Interviewer: The target is a metallophosphoesterase family protein from Vulcanisaeta: MVARILATADIHSPKYFPRFREAVKGLGRFDAIFIAGDLMKEGKIEGLKILINELKKLSDTIIAVPGNEEYDEVMPRARELDVIKWLDDDVIKLTINDVTLRIIGSKGSLERPTTWQLKHIPHITDTYRRRVEWLKKTINSSRELTILLMHYTPTFKTLQGEDQGFGRVLGGLGI

The starting antibody Fv, numbered sequentially along its heavy (H:) and light (L:) chains, is: VH: QVQLKESGPGLVAPSQSLSITCTVSGFSLTDYEVHWVRQPPGKGLEWLGVIYYNGDKDYNSALMSRLSINRDNSKSQVFLKLNSLQTDDTAIYYCARVEKGTPGAFAYWGQGTLVTVSA VL: DIQMTQSPASLSASVGETVTITCRASENVNNKLAWYQHKQGKSPQLLVYNAVYRLEGVPSRFSGSGSGTQFSLKINSLQPEDFGSYYCQHYYKYPLTFGGGTKLEIK

Folding the sequences together gives this model.
Amino acid sequence: MVARILATADIHSPKYFPRFREAVKGLGRFDAIFIAGDLMKEGKIEGLKILINELKKLSDTIIAVPGNEEYDEVMPRARELDVIKWLDDDVIKLTINDVTLRIIGSKGSLERPTTWQLKHIPHITDTYRRRVEWLKKTINSSRELTILLMHYTPTFKTLQGEDQGFGRVLGGLGI
Amino acid sequence: QVQLKESGPGLVAPSQSLSITCTVSGFSLTDYEVHWVRQPPGKGLEWLGVIYYNGDKDYNSALMSRLSINRDNSKSQVFLKLNSLQTDDTAIYYCARVEKGTPGAFAYWGQGTLVTVSA
Amino acid sequence: DIQMTQSPASLSASVGETVTITCRASENVNNKLAWYQHKQGKSPQLLVYNAVYRLEGVPSRFSGSGSGTQFSLKINSLQPEDFGSYYCQHYYKYPLTFGGGTKLEIK
Repeated sequence: MVARILATADIHSPKYFPRFREAVKGLGRFDAIFIAGDLMKEGKIEGLKILINELKKLSDTIIAVPGNEEYDEVMPRARELDVIKWLDDDVIKLTINDVTLRIIGSKGSLERPTTWQLKHIPHITDTYRRRVEWLKKTINSSRELTILLMHYTPTFKTLQGEDQGFGRVLGGLGI
Repeated sequence: QVQLKESGPGLVAPSQSLSITCTVSGFSLTDYEVHWVRQPPGKGLEWLGVIYYNGDKDYNSALMSRLSINRDNSKSQVFLKLNSLQTDDTAIYYCARVEKGTPGAFAYWGQGTLVTVSA
Repeated sequence: DIQMTQSPASLSASVGETVTITCRASENVNNKLAWYQHKQGKSPQLLVYNAVYRLEGVPSRFSGSGSGTQFSLKINSLQPEDFGSYYCQHYYKYPLTFGGGTKLEIK
């Protein structure tokens, strides 16, 4: 039995929503959709709602991590919509076709905060440190088949110590 | 500096409407959301609702049939209206603002205004 | 709606003691949790946000911990000015909700 998974990122709805819709045209439904951040443009909930209407046609299981465009201020509203399961330094188990996957979701860390982040985000260096510690502990806490869903991907050296059925790292550095 | 101040009627009869004004200074309502919270005597804090920077609103589901929040950006004022008052609507009413990057964590509060609903 | 359960509902302690107040969320709220101090006749004051970060100006004797569904506020070496009520509050998703409060009385 084969699972169909859609993995994407950086739609910045509504900006790239037409390209996304064209790309998924005719592909049918998916067992799950994973989105590695930047679903909406500039923290605008309206863009997220547009994207959600399309995502619901493609799957009943939609899992995302916040990216740079998911401003902290909008996230309580985004979570209230109850369509996307948001993983913000969080873990969920998902069973597809009798296979259980462990999904670890995080915005991730840059090797160093940007100049803007250092200036405007309180405690950002400590936040990155705590997140890296949490990721290492959580990845190593189980040998279950694991997918790591991230907006900022860590280097392969950060992930090299794993010997479990580790899934593909999803996402990338934000633009 | 950021300040918020509530002005309300004090005493209101049951079945009437409550109107409270939150006057803000030190920031623009088009940049920050404003929340309403109340505390009935001898009880805990209860979140009532929010008006967002763009004028959108969310309300406590238990009160949403009776509650409305509006604003006048040019006067730096946010308005709370609660209809069909009952005696258990007696409370201290606060307006509050978040700090950037901590949505829903209220770093700034008004002094509060006591509203008593009594026959 | 996410329910926040605080314990204890009231607590008596002497100056210099260390106390811990706990808060349980009915759902995972990650680290989206705040702690407030509320003294009679005053507005609530934010102490801790994102579960662990003290607001600037809050004394270091206050510390928050926890994540997910279990949270604590610890007050080391109680001072006379620490009496009052304490509330946890989540901001994971709307509606926002507060815990029932803890009344701290200083003997």

Designer: Every structure and binding outcome here is a prediction, with nothing measured.

Interviewer: In which direction does H:P103H push binding?

Designer: Downward, by prediction. The substitution trades a rigid CDR-H3 proline for a polar ring. Neither this design nor the starting one docks convincingly, so contacts can't explain the drop.

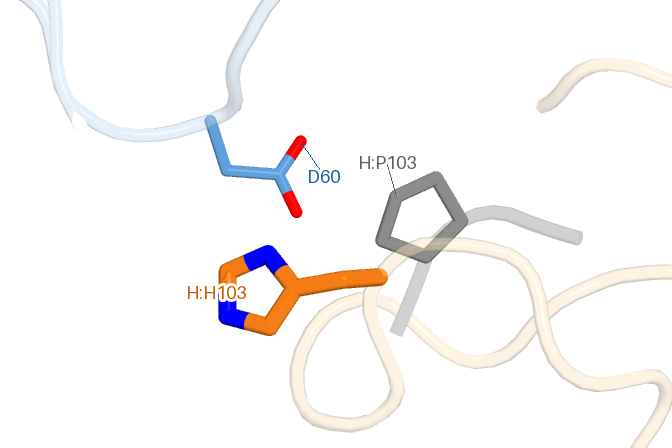
H:P103H near target Asp60, old binder overlaid on the new pose, with the old side chain gray, the new orange and target residues blue. Throughout, dashed lines are the polar contacts of just the one model drawn; the text follows the consensus of the predictions, so the two can differ.

Interviewer: Is L:Y92W a neutral change?

Designer: No, it's predicted to be detrimental. Tryptophan enlarges this CDR-L3 aromatic and removes its hydroxyl, but the placement stays uncertain.

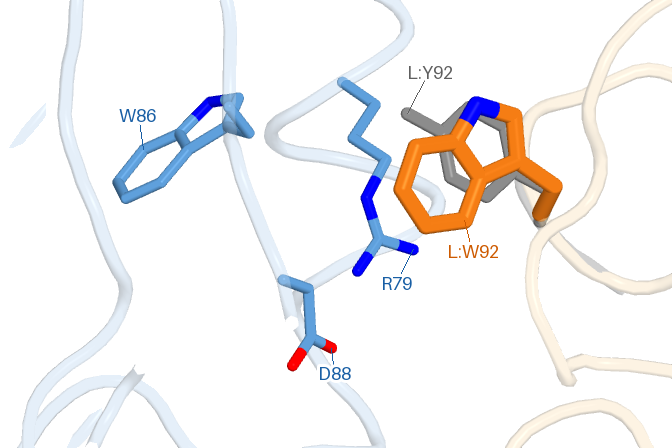
L:Y92W with target Arg79, Trp86 and Asp88.

Interviewer: Does H:P103N make the antibody bind better?

Designer: No, modelled binding is worse. A small amide does not settle the pose either. Perhaps the loop benefits from proline's stiffness.

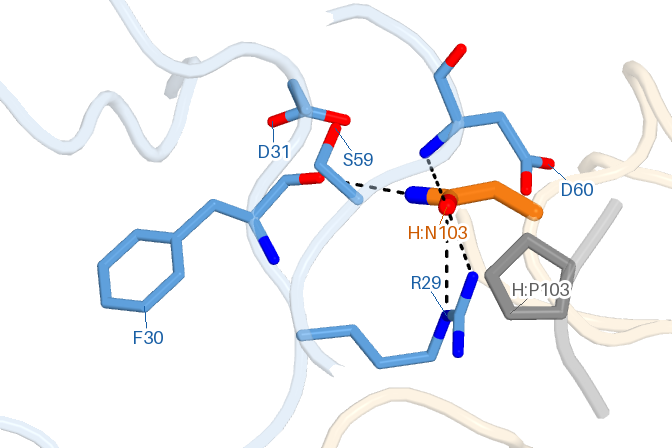
H:P103N near target Arg29, Asp31 and Asp60, old binder overlaid on the new pose.

Interviewer: Which way does H:A105L move binding?

Designer: Down, in the prediction. It adds hydrophobic bulk to CDR-H3, with no trustworthy pose to show why that hurts.

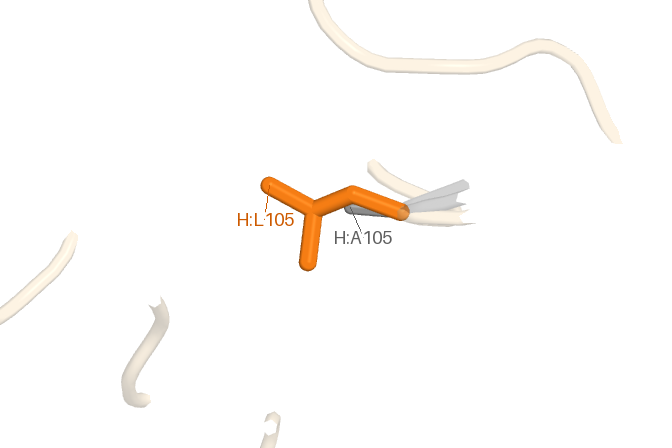
H:A105L, with no target residue close enough to draw.

Interviewer: Is H:D56K+H:P103V+L:Y53M neutral for binding?

Designer: No, it's computed to be harmful. It reverses a CDR-H2 charge, replaces the proline and removes a CDR-L2 aromatic. Docking remains unresolved, and I can't separate their effects.

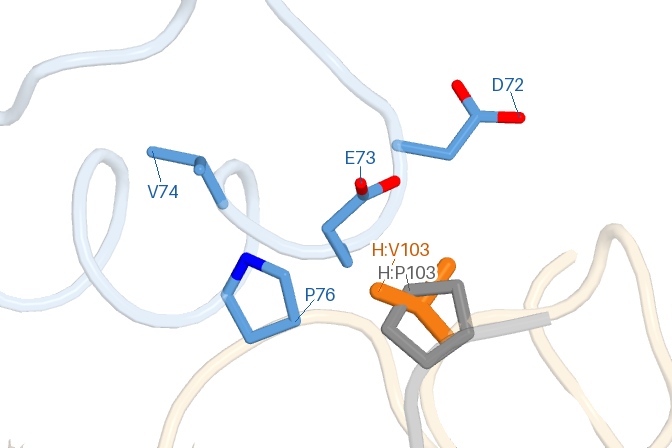
H:P103V with target Asp72, Glu73, Val74 and Pro76.

Interviewer: Does H:D56W improve binding?

Designer: No, predicted binding falls. A large ring replaces the CDR-H2 acid, again without reliable contacts to interpret.

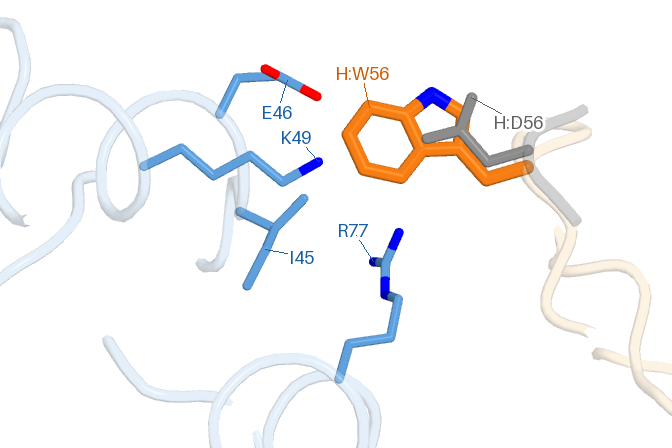
H:D56W with target Ile45, Glu46, Lys49 and Arg77.

Interviewer: Where does H:D56E+L:Y49K+L:Y94D take binding?

Designer: Downward, computationally. The acid lengthens, while tyrosines in the light framework and CDR-L3 become charged. The pose is still doubtful, and the starting sequence remains the template.

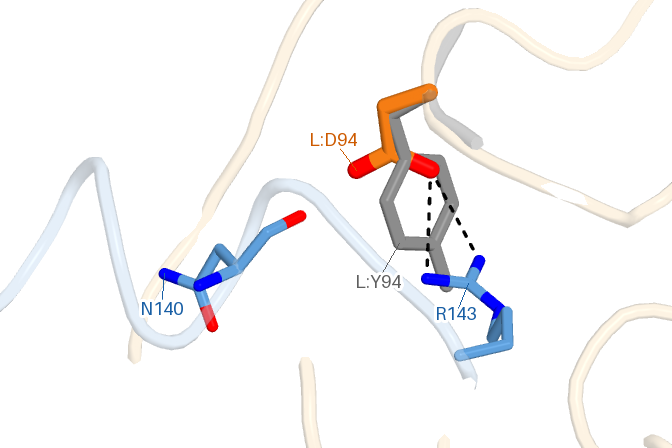
L:Y94D near target Asn140 and Arg143, old binder overlaid on the new pose.

Interviewer: Is H:Y52H a neutral change?

Designer: No, it's predicted to be strongly beneficial, and this design becomes the template. A credible pose emerges, with H:His52 in CDR-H2 lying against the target's helical Arg77 and hydrogen bonding to it. Histidine offers both a flat face and an acceptor nitrogen, which plausibly suits arginine in this setting.

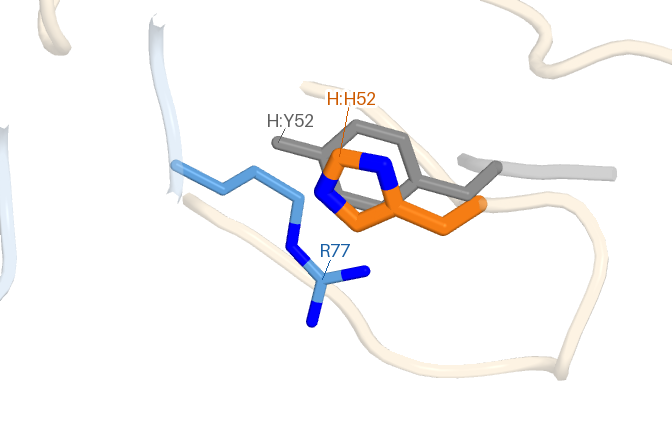
H:Y52H with target Arg77.

Interviewer: Does H:K100P strengthen binding?

Designer: No, modelled binding is far worse. H:Lys100 in CDR-H3 only grazes target Glu73, and proline instead brushes target His120 and Pro122. Elsewhere, L:Val52 loses its packing on target Arg130, and L:Tyr53 its hydrogen bond to the backbone of target Thr127. I infer that proline reshapes the loop and shifts the whole antibody.

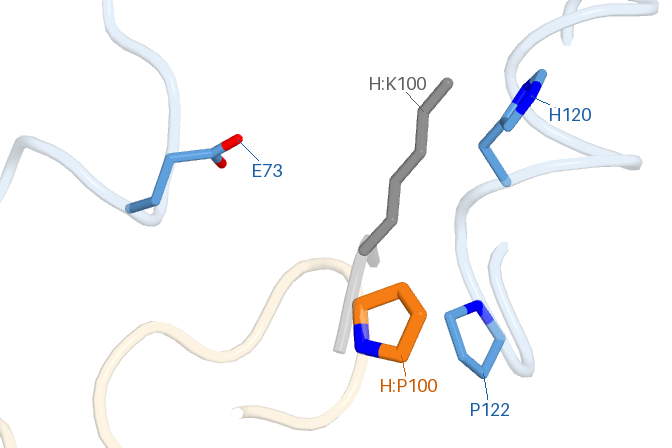
H:K100P with target Glu73, His120 and Pro122.

Interviewer: In which direction does H:Y53E+H:N54L+H:G101S push binding?

Designer: Sharply downward, by prediction, and the pose becomes unreliable. In the template, H:Tyr53 and H:Asn54 of CDR-H2 hydrogen bond to target Glu46, while H:Gly101 of CDR-H3 skims target Glu73 and Pro122. Glutamate could repel Glu46, leucine's side chain cannot hydrogen bond, and serine may constrain the loop. Any of these could be responsible.

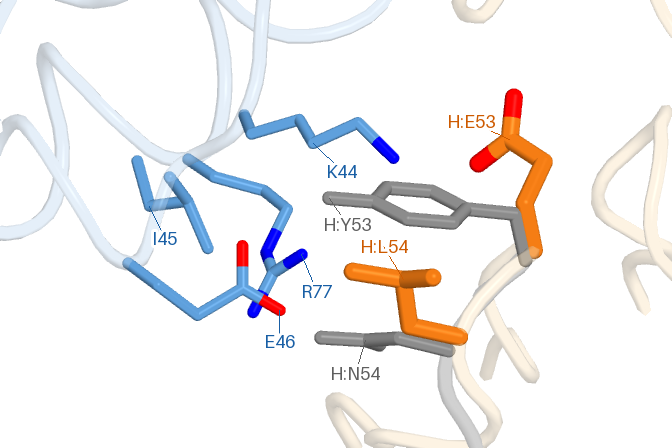
H:N54L+H:Y53E near target Lys44, Glu46 and Arg77, overlaid on the template's pose.

Interviewer: Is H:E33L+H:H52Y+H:D58H neutral?

Designer: No, it brings a large predicted gain and becomes the template. In CDR-H1, H:Glu33 barely reaches target Glu73, whereas leucine packs against it without a competing charge. The restored H:Tyr52 gives up histidine's hydrogen bond to target Arg77, but bonds to the backbone of Glu73 and rests on Glu73, Val74 and Arg77.

In CDR-H2, H:Asp58 forms a salt bridge with Arg77 but sits near target Glu80, another acid. Histidine hydrogen bonds to Glu80 instead. H:Tyr53 also gains packing on Glu73, and L:Lys93 a salt bridge with target Asp82. Since the starting design also has H:Tyr52, its value seems to depend on its neighbors. Removing the acids may let this surface settle, though neither substitution is tested alone.

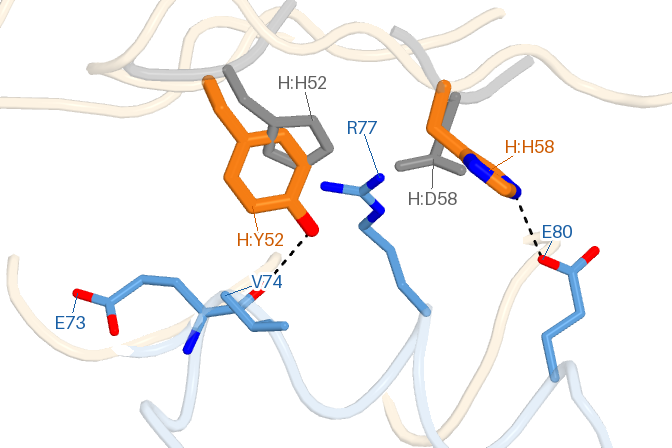
H:H52Y+H:D58H with target Glu73, Val74, Arg77 and Glu80, old binder overlaid on the new pose.

Interviewer: Does H:Y52F+H:Y53G+H:T102I make it bind better?

Designer: No, computed binding is worse. Lacking the hydroxyl, H:Phe52 keeps only the packing on target Arg77. H:Gly53 loses tyrosine's packing on target Glu73, and H:Ile102 in CDR-H3 loses threonine's faint touch there. H:Asp56 and H:His58 pick up contacts with Arg77, but H:Asp56 also approaches the like-charged target Glu46. The weakened hold on Glu73 is a likely cause.

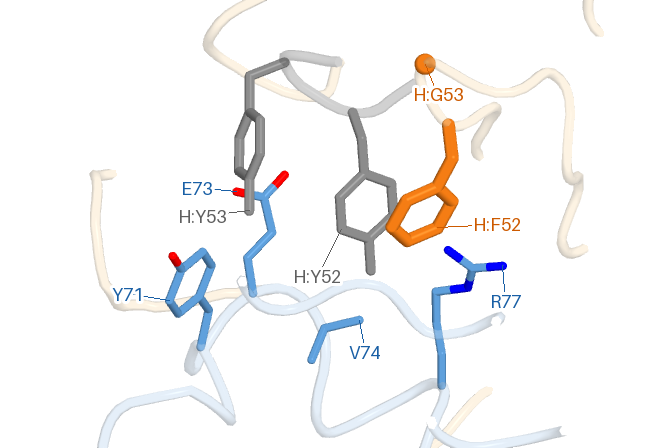
H:Y52F+H:Y53G with target Tyr71, Glu73, Val74 and Arg77.

Interviewer: Which way does H:H58Y+H:G101N+L:Y92E move binding?

Designer: Far down, in the prediction. H:Tyr58 keeps the hydrogen bond to target Glu80 and adds packing. L:Glu92 keeps tyrosine's backbone hydrogen bond and packing with target Arg79, and adds a salt bridge. But H:Gly101's backbone hydrogen bond to target Glu73 disappears, with asparagine only grazing target Asp72, His120 and Ile121. That spot may need glycine's flexibility, although the substitution isn't isolated. Added contacts don't guarantee a better design.

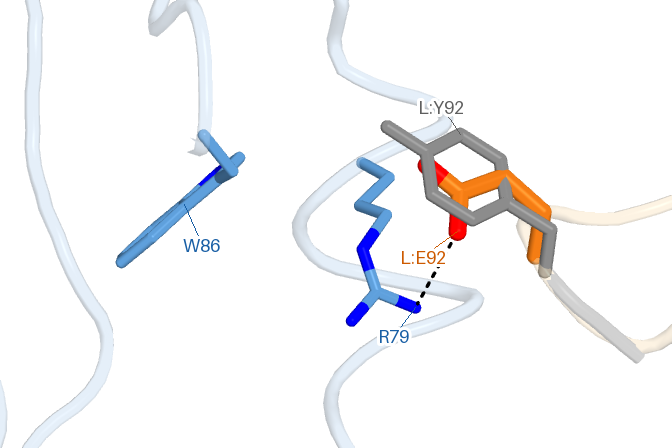
L:Y92E with target Arg79 and Trp86.

Interviewer: Is H:Y53N+L:N30M+L:K32R neutral for binding?

Designer: No, it's predicted to be detrimental. H:Asn53 loses the ring's packing on target Glu73. In CDR-L1, L:Met30 merely packs on target Asp88, where asparagine hydrogen bonds to the backbone. L:Arg32 keeps lysine's salt bridge with Asp88 and adds one with target Asp72, but remains near the positive target Arg79. L:Tyr94 gains a backbone hydrogen bond with target Pro76 and packing on Glu80. The losses apparently outweigh these gains, so the template stays.

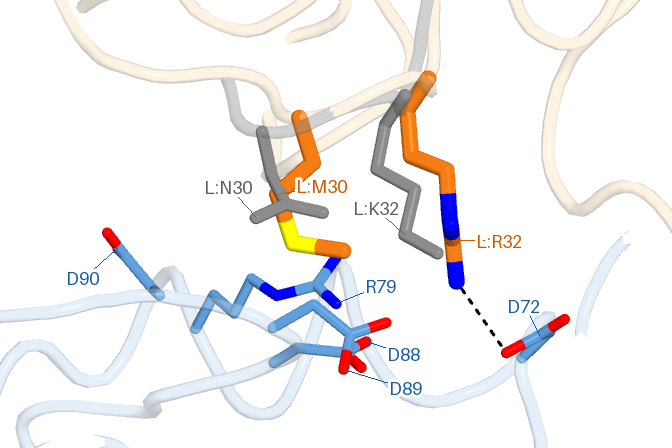
L:K32R+L:N30M with target Asp72, Arg79, Asp88 and Asp90.

Interviewer: Which design is best overall?

Designer: The one differing from the start by H:E33L+H:D58H, with far better predicted binding and a confident interface: VH: QVQLKESGPGLVAPSQSLSITCTVSGFSLTDYLVHWVRQPPGKGLEWLGVIYYNGDKHYNSALMSRLSINRDNSKSQVFLKLNSLQTDDTAIYYCARVEKGTPGAFAYWGQGTLVTVSA VL: DIQMTQSPASLSASVGETVTITCRASENVNNKLAWYQHKQGKSPQLLVYNAVYRLEGVPSRFSGSGSGTQFSLKINSLQPEDFGSYYCQHYYKYPLTFGGGTKLEIK

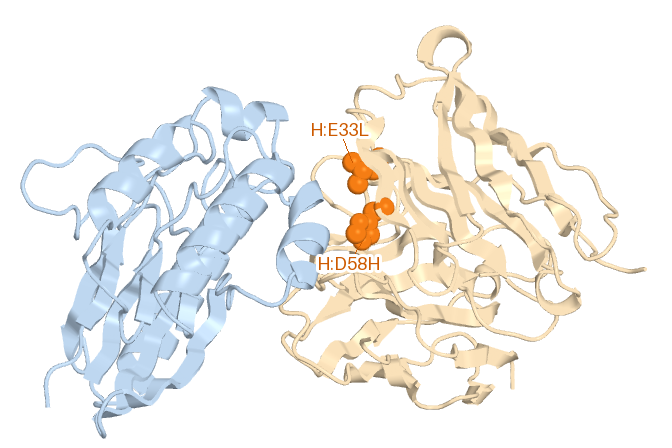
The final complex, target pale blue and binder pale orange, with side chains that differ from the start as orange spheres.

Interviewer: What does this target want from a binder?

Designer: The predictions favor a close fit on its helical stretch from Asp72 to Glu80. Around Glu73, that means uncharged packing from H:Leu33, H:Tyr53 and H:Pro103, with backbone hydrogen bonding involving H:Gly101 and a hydrogen bond from H:Tyr52. Target Arg77 takes aromatic packing and a salt bridge from H:Asp56, while Glu80 takes a hydrogen bond from H:His58.

On the light chain, L:Tyr92 and L:Tyr94 cover target Arg79, Pro76 and Arg77. L:Lys32 and L:Lys93 pair with target Asp88 and Asp82, and L:Asn28 and L:Asn30 hydrogen bond to Asp90 and Asp88. L:Tyr49, L:Val52 and L:Tyr53 hold a neighboring target patch of His123, Asp126, Thr127 and Arg130.

The predictions argue against acids facing the target's glutamates, shrinking H:Tyr53, and disturbing CDR-H3 by adding proline at H:100 or replacing H:Gly101 or H:Pro103. Much of this rests on combined substitutions, so individual preferences remain inferences.